# Reading the interface of a minibinder, swap by swap

The target is Immunity protein 8 of a polymorphic toxin system from *Commensalibacter communis*, or possibly one domain of it: MFITGHNFTIEIYKNLLLSEQDDIEFYLHYKGKVYFGWAFTIKAIYSIMEKDKHTGESANGNFFWATDMIIVREMNEKILLETINHIINKEPELIDHMFSIIK

The starting design is a 90-residue minibinder: MTFDEAERRLREALRRNPDVADALGRFSRKVRDGEIPDEDLADELNDFRGRVRRRFGADKEVNAVLREFIRAVAEREGRPDLAELANWPD

The predicted pose of the binder on its target:
Amino acid sequence: MFITGHNFTIEIYKNLLLSEQDDIEFYLHYKGKVYFGWAFTIKAIYSIMEKDKHTGESANGNFFWATDMIIVREMNEKILLETINHIINKEPELIDHMFSIIK
Amino acid sequence: MTFDEAERRLREALRRNPDVADALGRFSRKVRDGEIPDEDLADELNDFRGRVRRRFGADKEVNAVLREFIRAVAEREGRPDLAELANWPD
Repeated sequence: MFITGHNFTIEIYKNLLLSEQDDIEFYLHYKGKVYFGWAFTIKAIYSIMEKDKHTGESANGNFFWATDMIIVREMNEKILLETINHIINKEPELIDHMFSIIK
Repeated sequence: MTFDEAERRLREALRRNPDVADALGRFSRKVRDGEIPDEDLADELNDFRGRVRRRFGADKEVNAVLREFIRAVAEREGRPDLAELANWPD
């Protein structure tokens, strides 16, 4: 699935085997590069931390950490587009710090 | 490749993150022991996949062995549909 901004494109990988996705891997196409990113909601993070409490991972769920992460209010196309658009237009230098280049 | 070989290669690639390597061990044991109901297997595999990708991100070597592990689980379980979990963009 693709979401198009003015000077970038967001590619979202959806897996049809899963009925619900509260966190989304995305691929930002910007200035001839492709960046990997991962968008989470607070709900998704809470769910992961609760699982980690049961497994002992992440100091028994006491913290959450992920690479290439942004946290969004809701998981929808509008908010993801607005978020990436804001970063690119207001603080474009952050892109290389927030997300890993894969191409 | 076999499930055992794919697990071994993935464990080596995960060695710098002991928590995720331990998660691999727990998931792999459940698969070997047949403890995951068929209706839960996709979600359990995806949960493990997410644990790896959150820590290693776009690491090419880790992702390559993770894809092979997912495919090996799919083959072992007679569930070719699970291989779709390995199909994120390069």

The binder's third helix lies across target strands that carry the aromatic Y27, F36, W38 and F40 beside the acidic D23 and E25. Its tail end meets the target stretch from Y13 to L18, and its second helix reaches the target's E57 and S58. All structures and binding effects here are computed, and none has been tested experimentally.

## R53P

Status of R53P: predicted affinity falls far below the starting design's. The binder's R53, in helix 3, forms a salt bridge with the target's E25, hydrogen-bonds to Y27 and rests against F36 and W38. With proline, no reliable binding pose emerges. Proline lacks both the charged side chain and the backbone NH a helix uses, so either loss could be responsible.

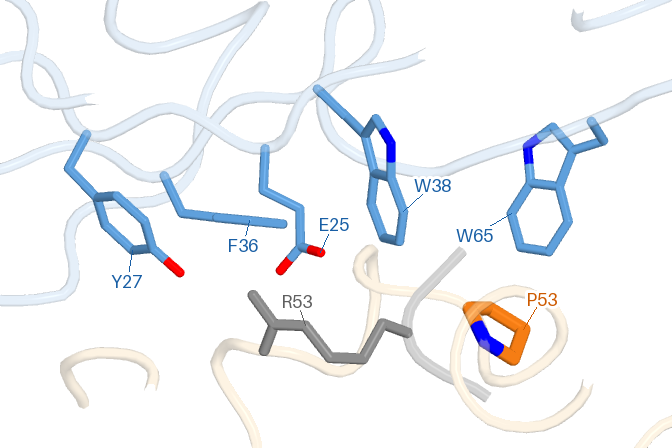
R53P laid onto the earlier design's pose near E25, Y27, F36 and W38, with the old side chain gray, the new one orange and target residues blue. Each close-up shows one of several predicted models, with close polar atoms joined by dashes; the text counts only contacts that most of the models share.

## N46D

Following N46D, the binder is expected to hold the target about as tightly as before. In helix 3, asparagine touches the target's L18, while the similarly shaped aspartate finds no consistent partner. That contact seems dispensable here, and the starting design remains the running best.

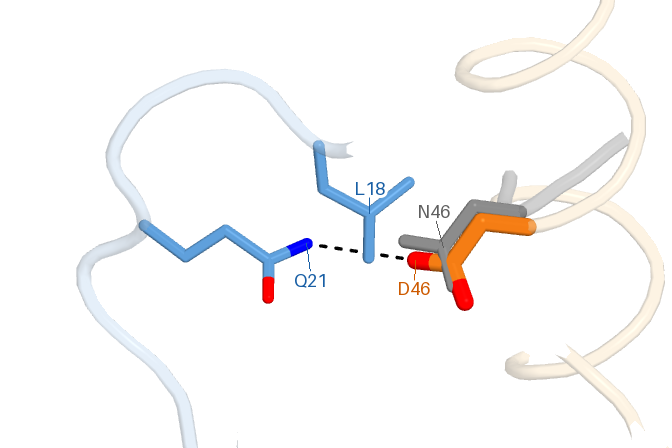
N46D near the target's L18 and Q21.

## G50R

Here's the takeaway for G50R: predicted binding improves. Glycine on helix 3 only grazes the target's W38. Arginine lies against that ring, hydrogen-bonds to Q21 and forms a salt bridge with D23. A long chain with a positive tip plausibly suits an aromatic surface edged by acid. This variant becomes the running best.

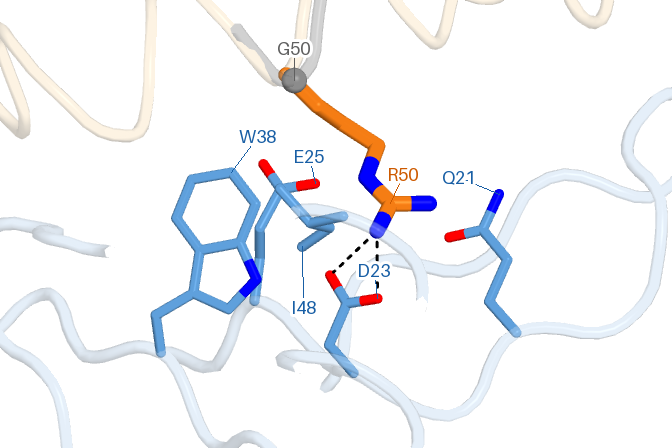
G50R with the target's Q21, D23 and W38.

## N46L

Status of N46L: modeled affinity drops relative to the running best. Leucine might seem a natural partner for the target's L18, but it loses the contact asparagine makes. The binder's D43 also loses its hydrogen bonds to the target's S19, and R50 its bridge to D23, so the cost may come from unsettling these neighbors.

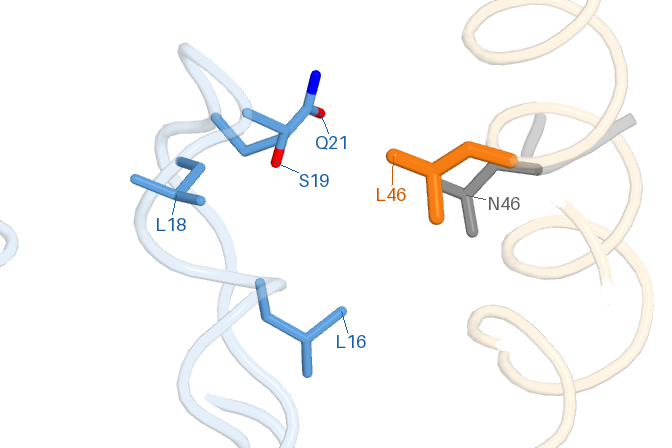
N46L beside the target's L16, L18 and S19.

## R49E

Following R49E, the binder is predicted to bind less tightly. R49, on helix 3, touches the target's Y13 and pairs with E25. Glutamate finds a new salt bridge with the target's K14, but puts a negative charge near E25. Trading attraction for repulsion there probably outweighs the gain.

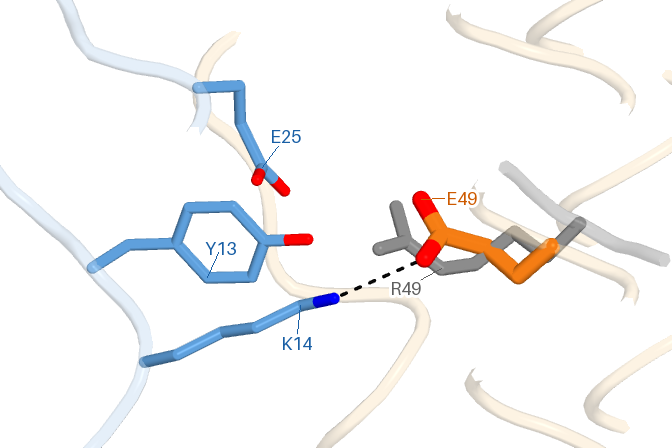
R49E among the target's Y13, K14 and E25.

## R50H

Here's the takeaway for R50H: computed binding deteriorates. Histidine keeps the contact with the target's W38 and hydrogen-bonds to E25, but gives up Q21 and D23. Shorter and mostly neutral, it appears to be a poor substitute for arginine's charged tip.

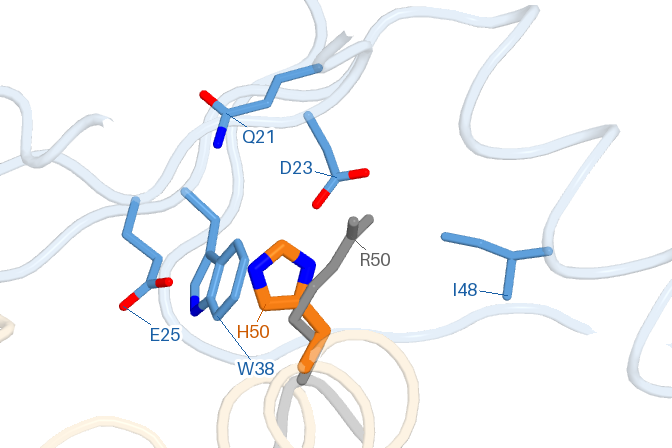
R50H near the target's Q21, D23, E25 and W38.

## R54V

Status of R54V: predicted affinity stays about level with the running best. From helix 3, R54 nestles among the target's W38, F40, I48, F64 and A66 while its backbone hydrogen-bonds to T67. Valine misses I48 and F64 but keeps the rest, suggesting that this greasy pocket needs no positive charge. Arginine stays.

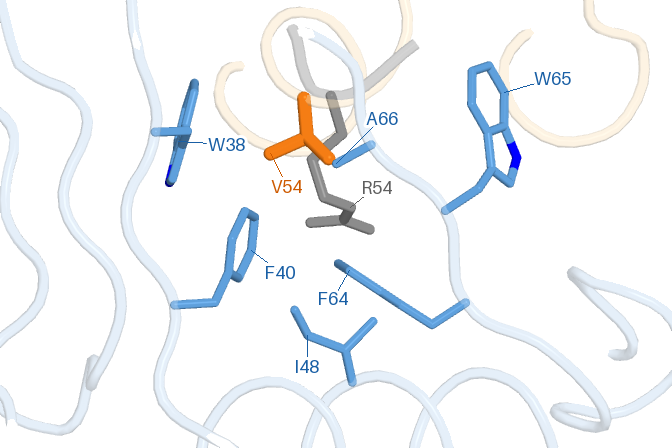
R54V among the target's W38, F40, I48, F64 and A66.

## D47E

Following D47E, the modeled grip on the target is essentially unchanged. Either acid at this helix 3 position forms a salt bridge with the target's K51, whose flexible side chain can probably accommodate the extra length. The swap is not kept.

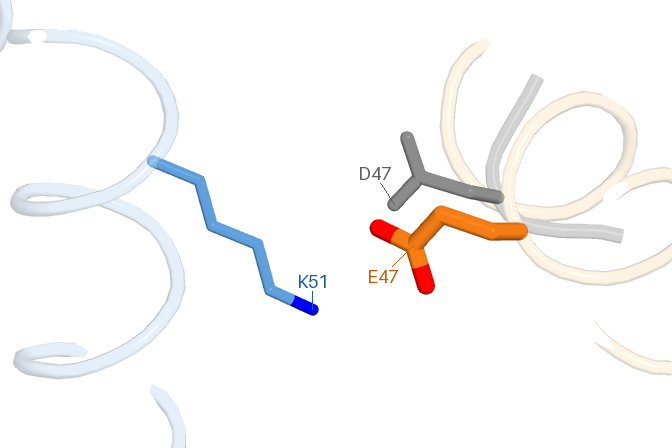
D47E facing the target's K51.

## G57F

Here's the takeaway for G57F: predicted binding deteriorates sharply. G57 sits in the loop after helix 3, where its backbone hydrogen-bonds to the target's T67. Phenylalanine reaches the target's F36 and I102 but loses that bond, and the binder's R53 loses contact with F36. The loop may need a backbone shape that favors glycine, or the ring may crowd R53.

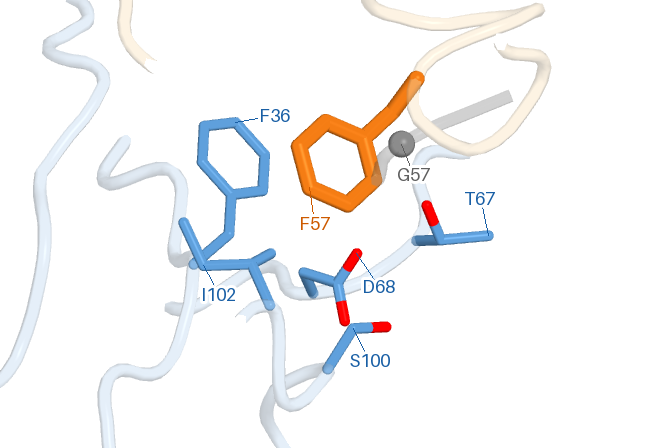
G57F near the target's F36, T67 and I102.

## R50I

Status of R50I: computed affinity is lower than the running best's. Isoleucine touches the target's W38 but cannot bond to Q21 or D23, and the binder's R54 slips away from W38 and I48. As with histidine, covering the tryptophan seems insufficient without arginine's reach and charge.

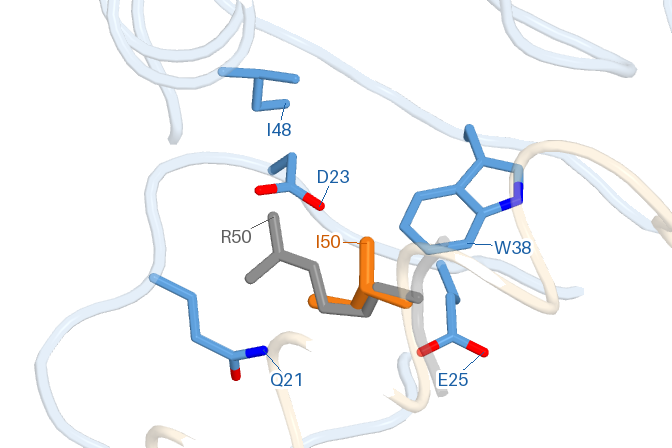
R50I with the target's Q21, D23, W38 and I48.

## W88F

Following W88F, the binder is expected to bind more tightly. In the binder's tail, tryptophan leans on the target's Y13, whereas phenylalanine only brushes L16 and Y27.

Those contacts don't explain the gain, but the smaller ring may let its neighbors settle. The binder's N46 now hydrogen-bonds to the target's L16 backbone, R49 touches L16 and D43 meets L18, although hydrogen bonds to the target's S19 and Q21 disappear. The running best is now G50R/W88F.

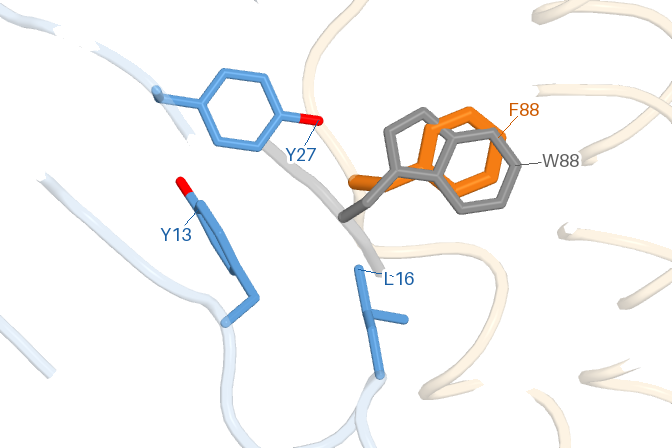
W88F near the target's Y13, L16 and Y27.

## R55I

Here's the takeaway for R55I: modeled binding holds roughly steady. R55, on helix 3, hydrogen-bonds to the target's S58 and lies against W65. Isoleucine keeps only the W65 contact, so nonpolar contact with that ring may be enough. The running best keeps its arginine.

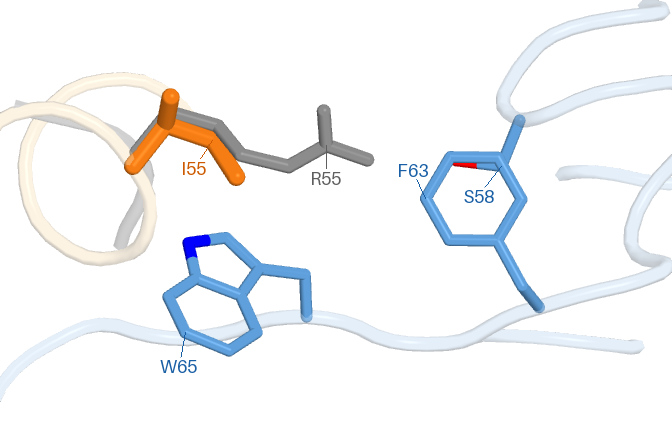
R55I beside the target's S58 and W65.

## R49M

Status of R49M: predicted affinity falls steeply from the running best. Arginine here touches the target's L16 and pairs with E25. Methionine is long but uncharged and makes no lasting contact, and the binder's N46 loses its bond to the L16 backbone too. Both replacements at 49 break the E25 salt bridge, which points to a need for positive charge.

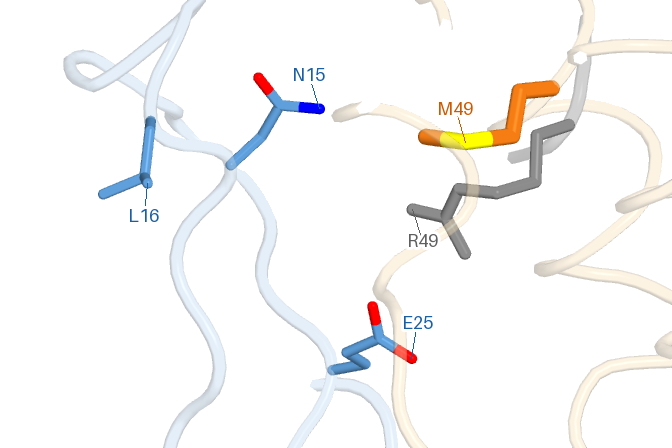
R49M near the target's L16 and E25.

## N46T

Following N46T, the binder is predicted to hold on less tightly. Threonine preserves the contact with the target's L18 but loses the hydrogen bond to the L16 backbone. The binder's E84 also loses its backbone bond to the target's N15. Of the replacements at 46, only aspartate is tolerated, hinting that asparagine's shape and polarity matter, though that test used an earlier design.

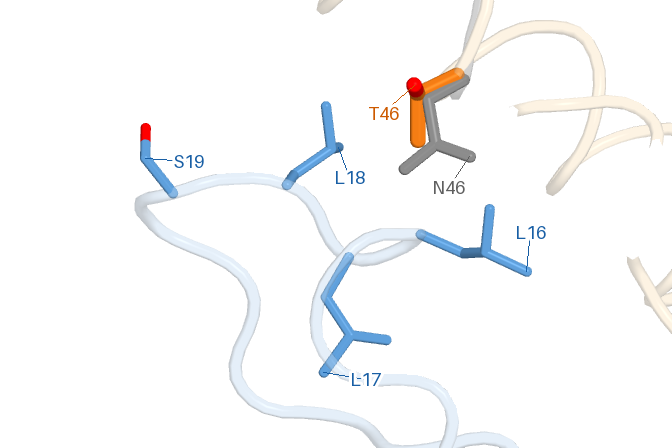
N46T alongside the target's L16 and L18.

## R54F

Here's the takeaway for R54F: computed binding stays about the same. Phenylalanine matches arginine's contacts with the target's W38, F40, I48 and A66, also reaches F64, and keeps the backbone bonds to T67. The pocket again accepts a nonpolar side chain, but with no clear gain, the swap is not carried forward.

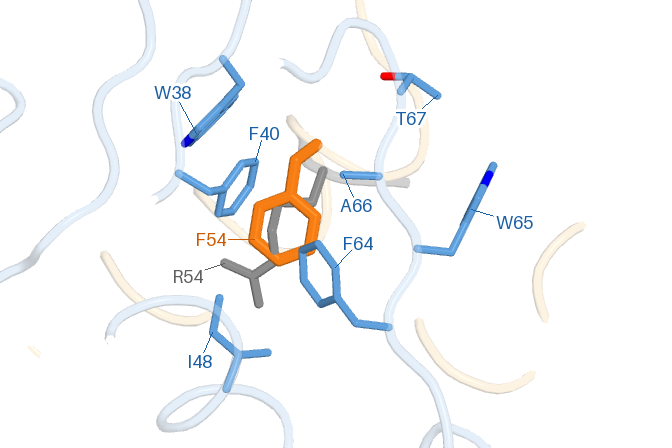
R54F among the target's W38, F40, I48, F64 and A66.

## N87H

Status of N87H: predicted affinity rises above the running best. In the binder's tail, asparagine only skims the target's Y13 and L16. With histidine, this position makes a backbone hydrogen bond to the target's N15, so the side chain may help indirectly by positioning the tail. The swap joins the running best.

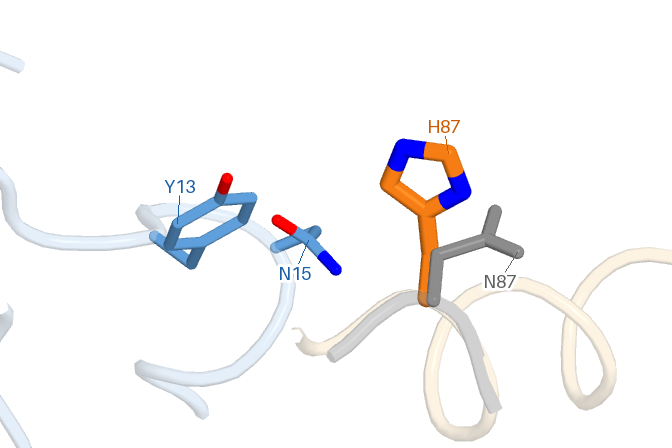
N87H near the target's Y13 and N15.

## R54K

Following R54K, the binder is expected to bind far less tightly. Lysine keeps the target's W38 and F40 and gains a salt bridge with D23, but leaves I48, F64 and A66 and retains only part of the backbone bonding to T67. The binder's tail also loses contacts with the target's N15, Y27 and I102.

Valine manages without I48 and F64, so those losses alone are an unlikely cause. Lysine's compact charge may suit the greasy pocket less well than arginine's flat, spread-out one, drawing it toward D23 instead.

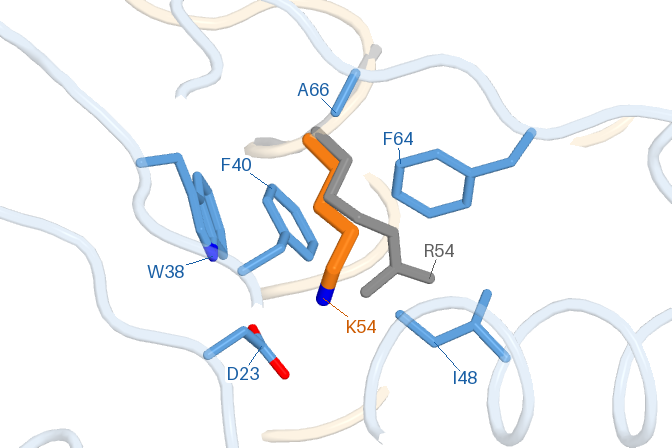
R54K with the target's D23, W38, F40 and A66.

## What this target wants

The best design overall is G50R/N87H/W88F, with a confidently modeled interface and predicted binding far better than the start's: MTFDEAERRLREALRRNPDVADALGRFSRKVRDGEIPDEDLADELNDFRRRVRRRFGADKEVNAVLREFIRAVAEREGRPDLAELAHFPD

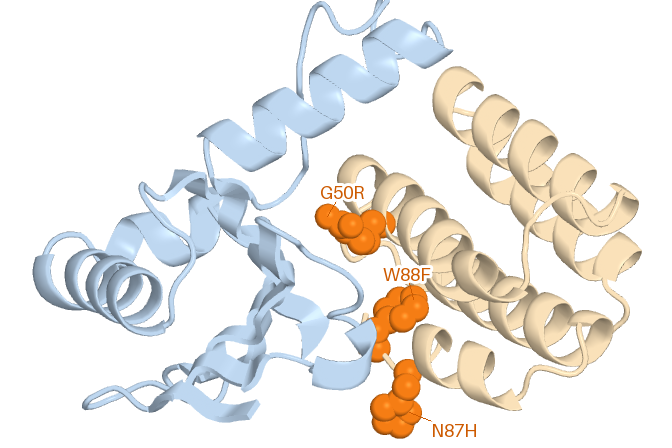
The whole final complex, with the target pale blue, the binder pale orange and side chains that differ from the start as orange spheres.

The predictions favor arginines on helix 3 facing the target's acidic and aromatic strands: R49 for E25, R50 for D23 and W38, and R53 for E25, Y27, F36 and W38. R53 is the least explored, since only proline was tried there.

Binder position 54 should sit in the pocket lined by the target's W38, F40 and A66, with its backbone bonded to T67. Arginine, valine and phenylalanine all serve. Position 55 accepts arginine or isoleucine against the target's W65, and position 47 takes either acid opposite K51. Near the target's Y13 to L18, the models favor asparagine at binder position 46, histidine at 87 and phenylalanine at 88.

They disfavor proline at 53, lysine at 54, a bulky ring in place of G57, leucine or threonine at 46, and giving up the positive charge at 49 or 50. A new contact offers little predicted benefit when it displaces the ones already holding the interface together.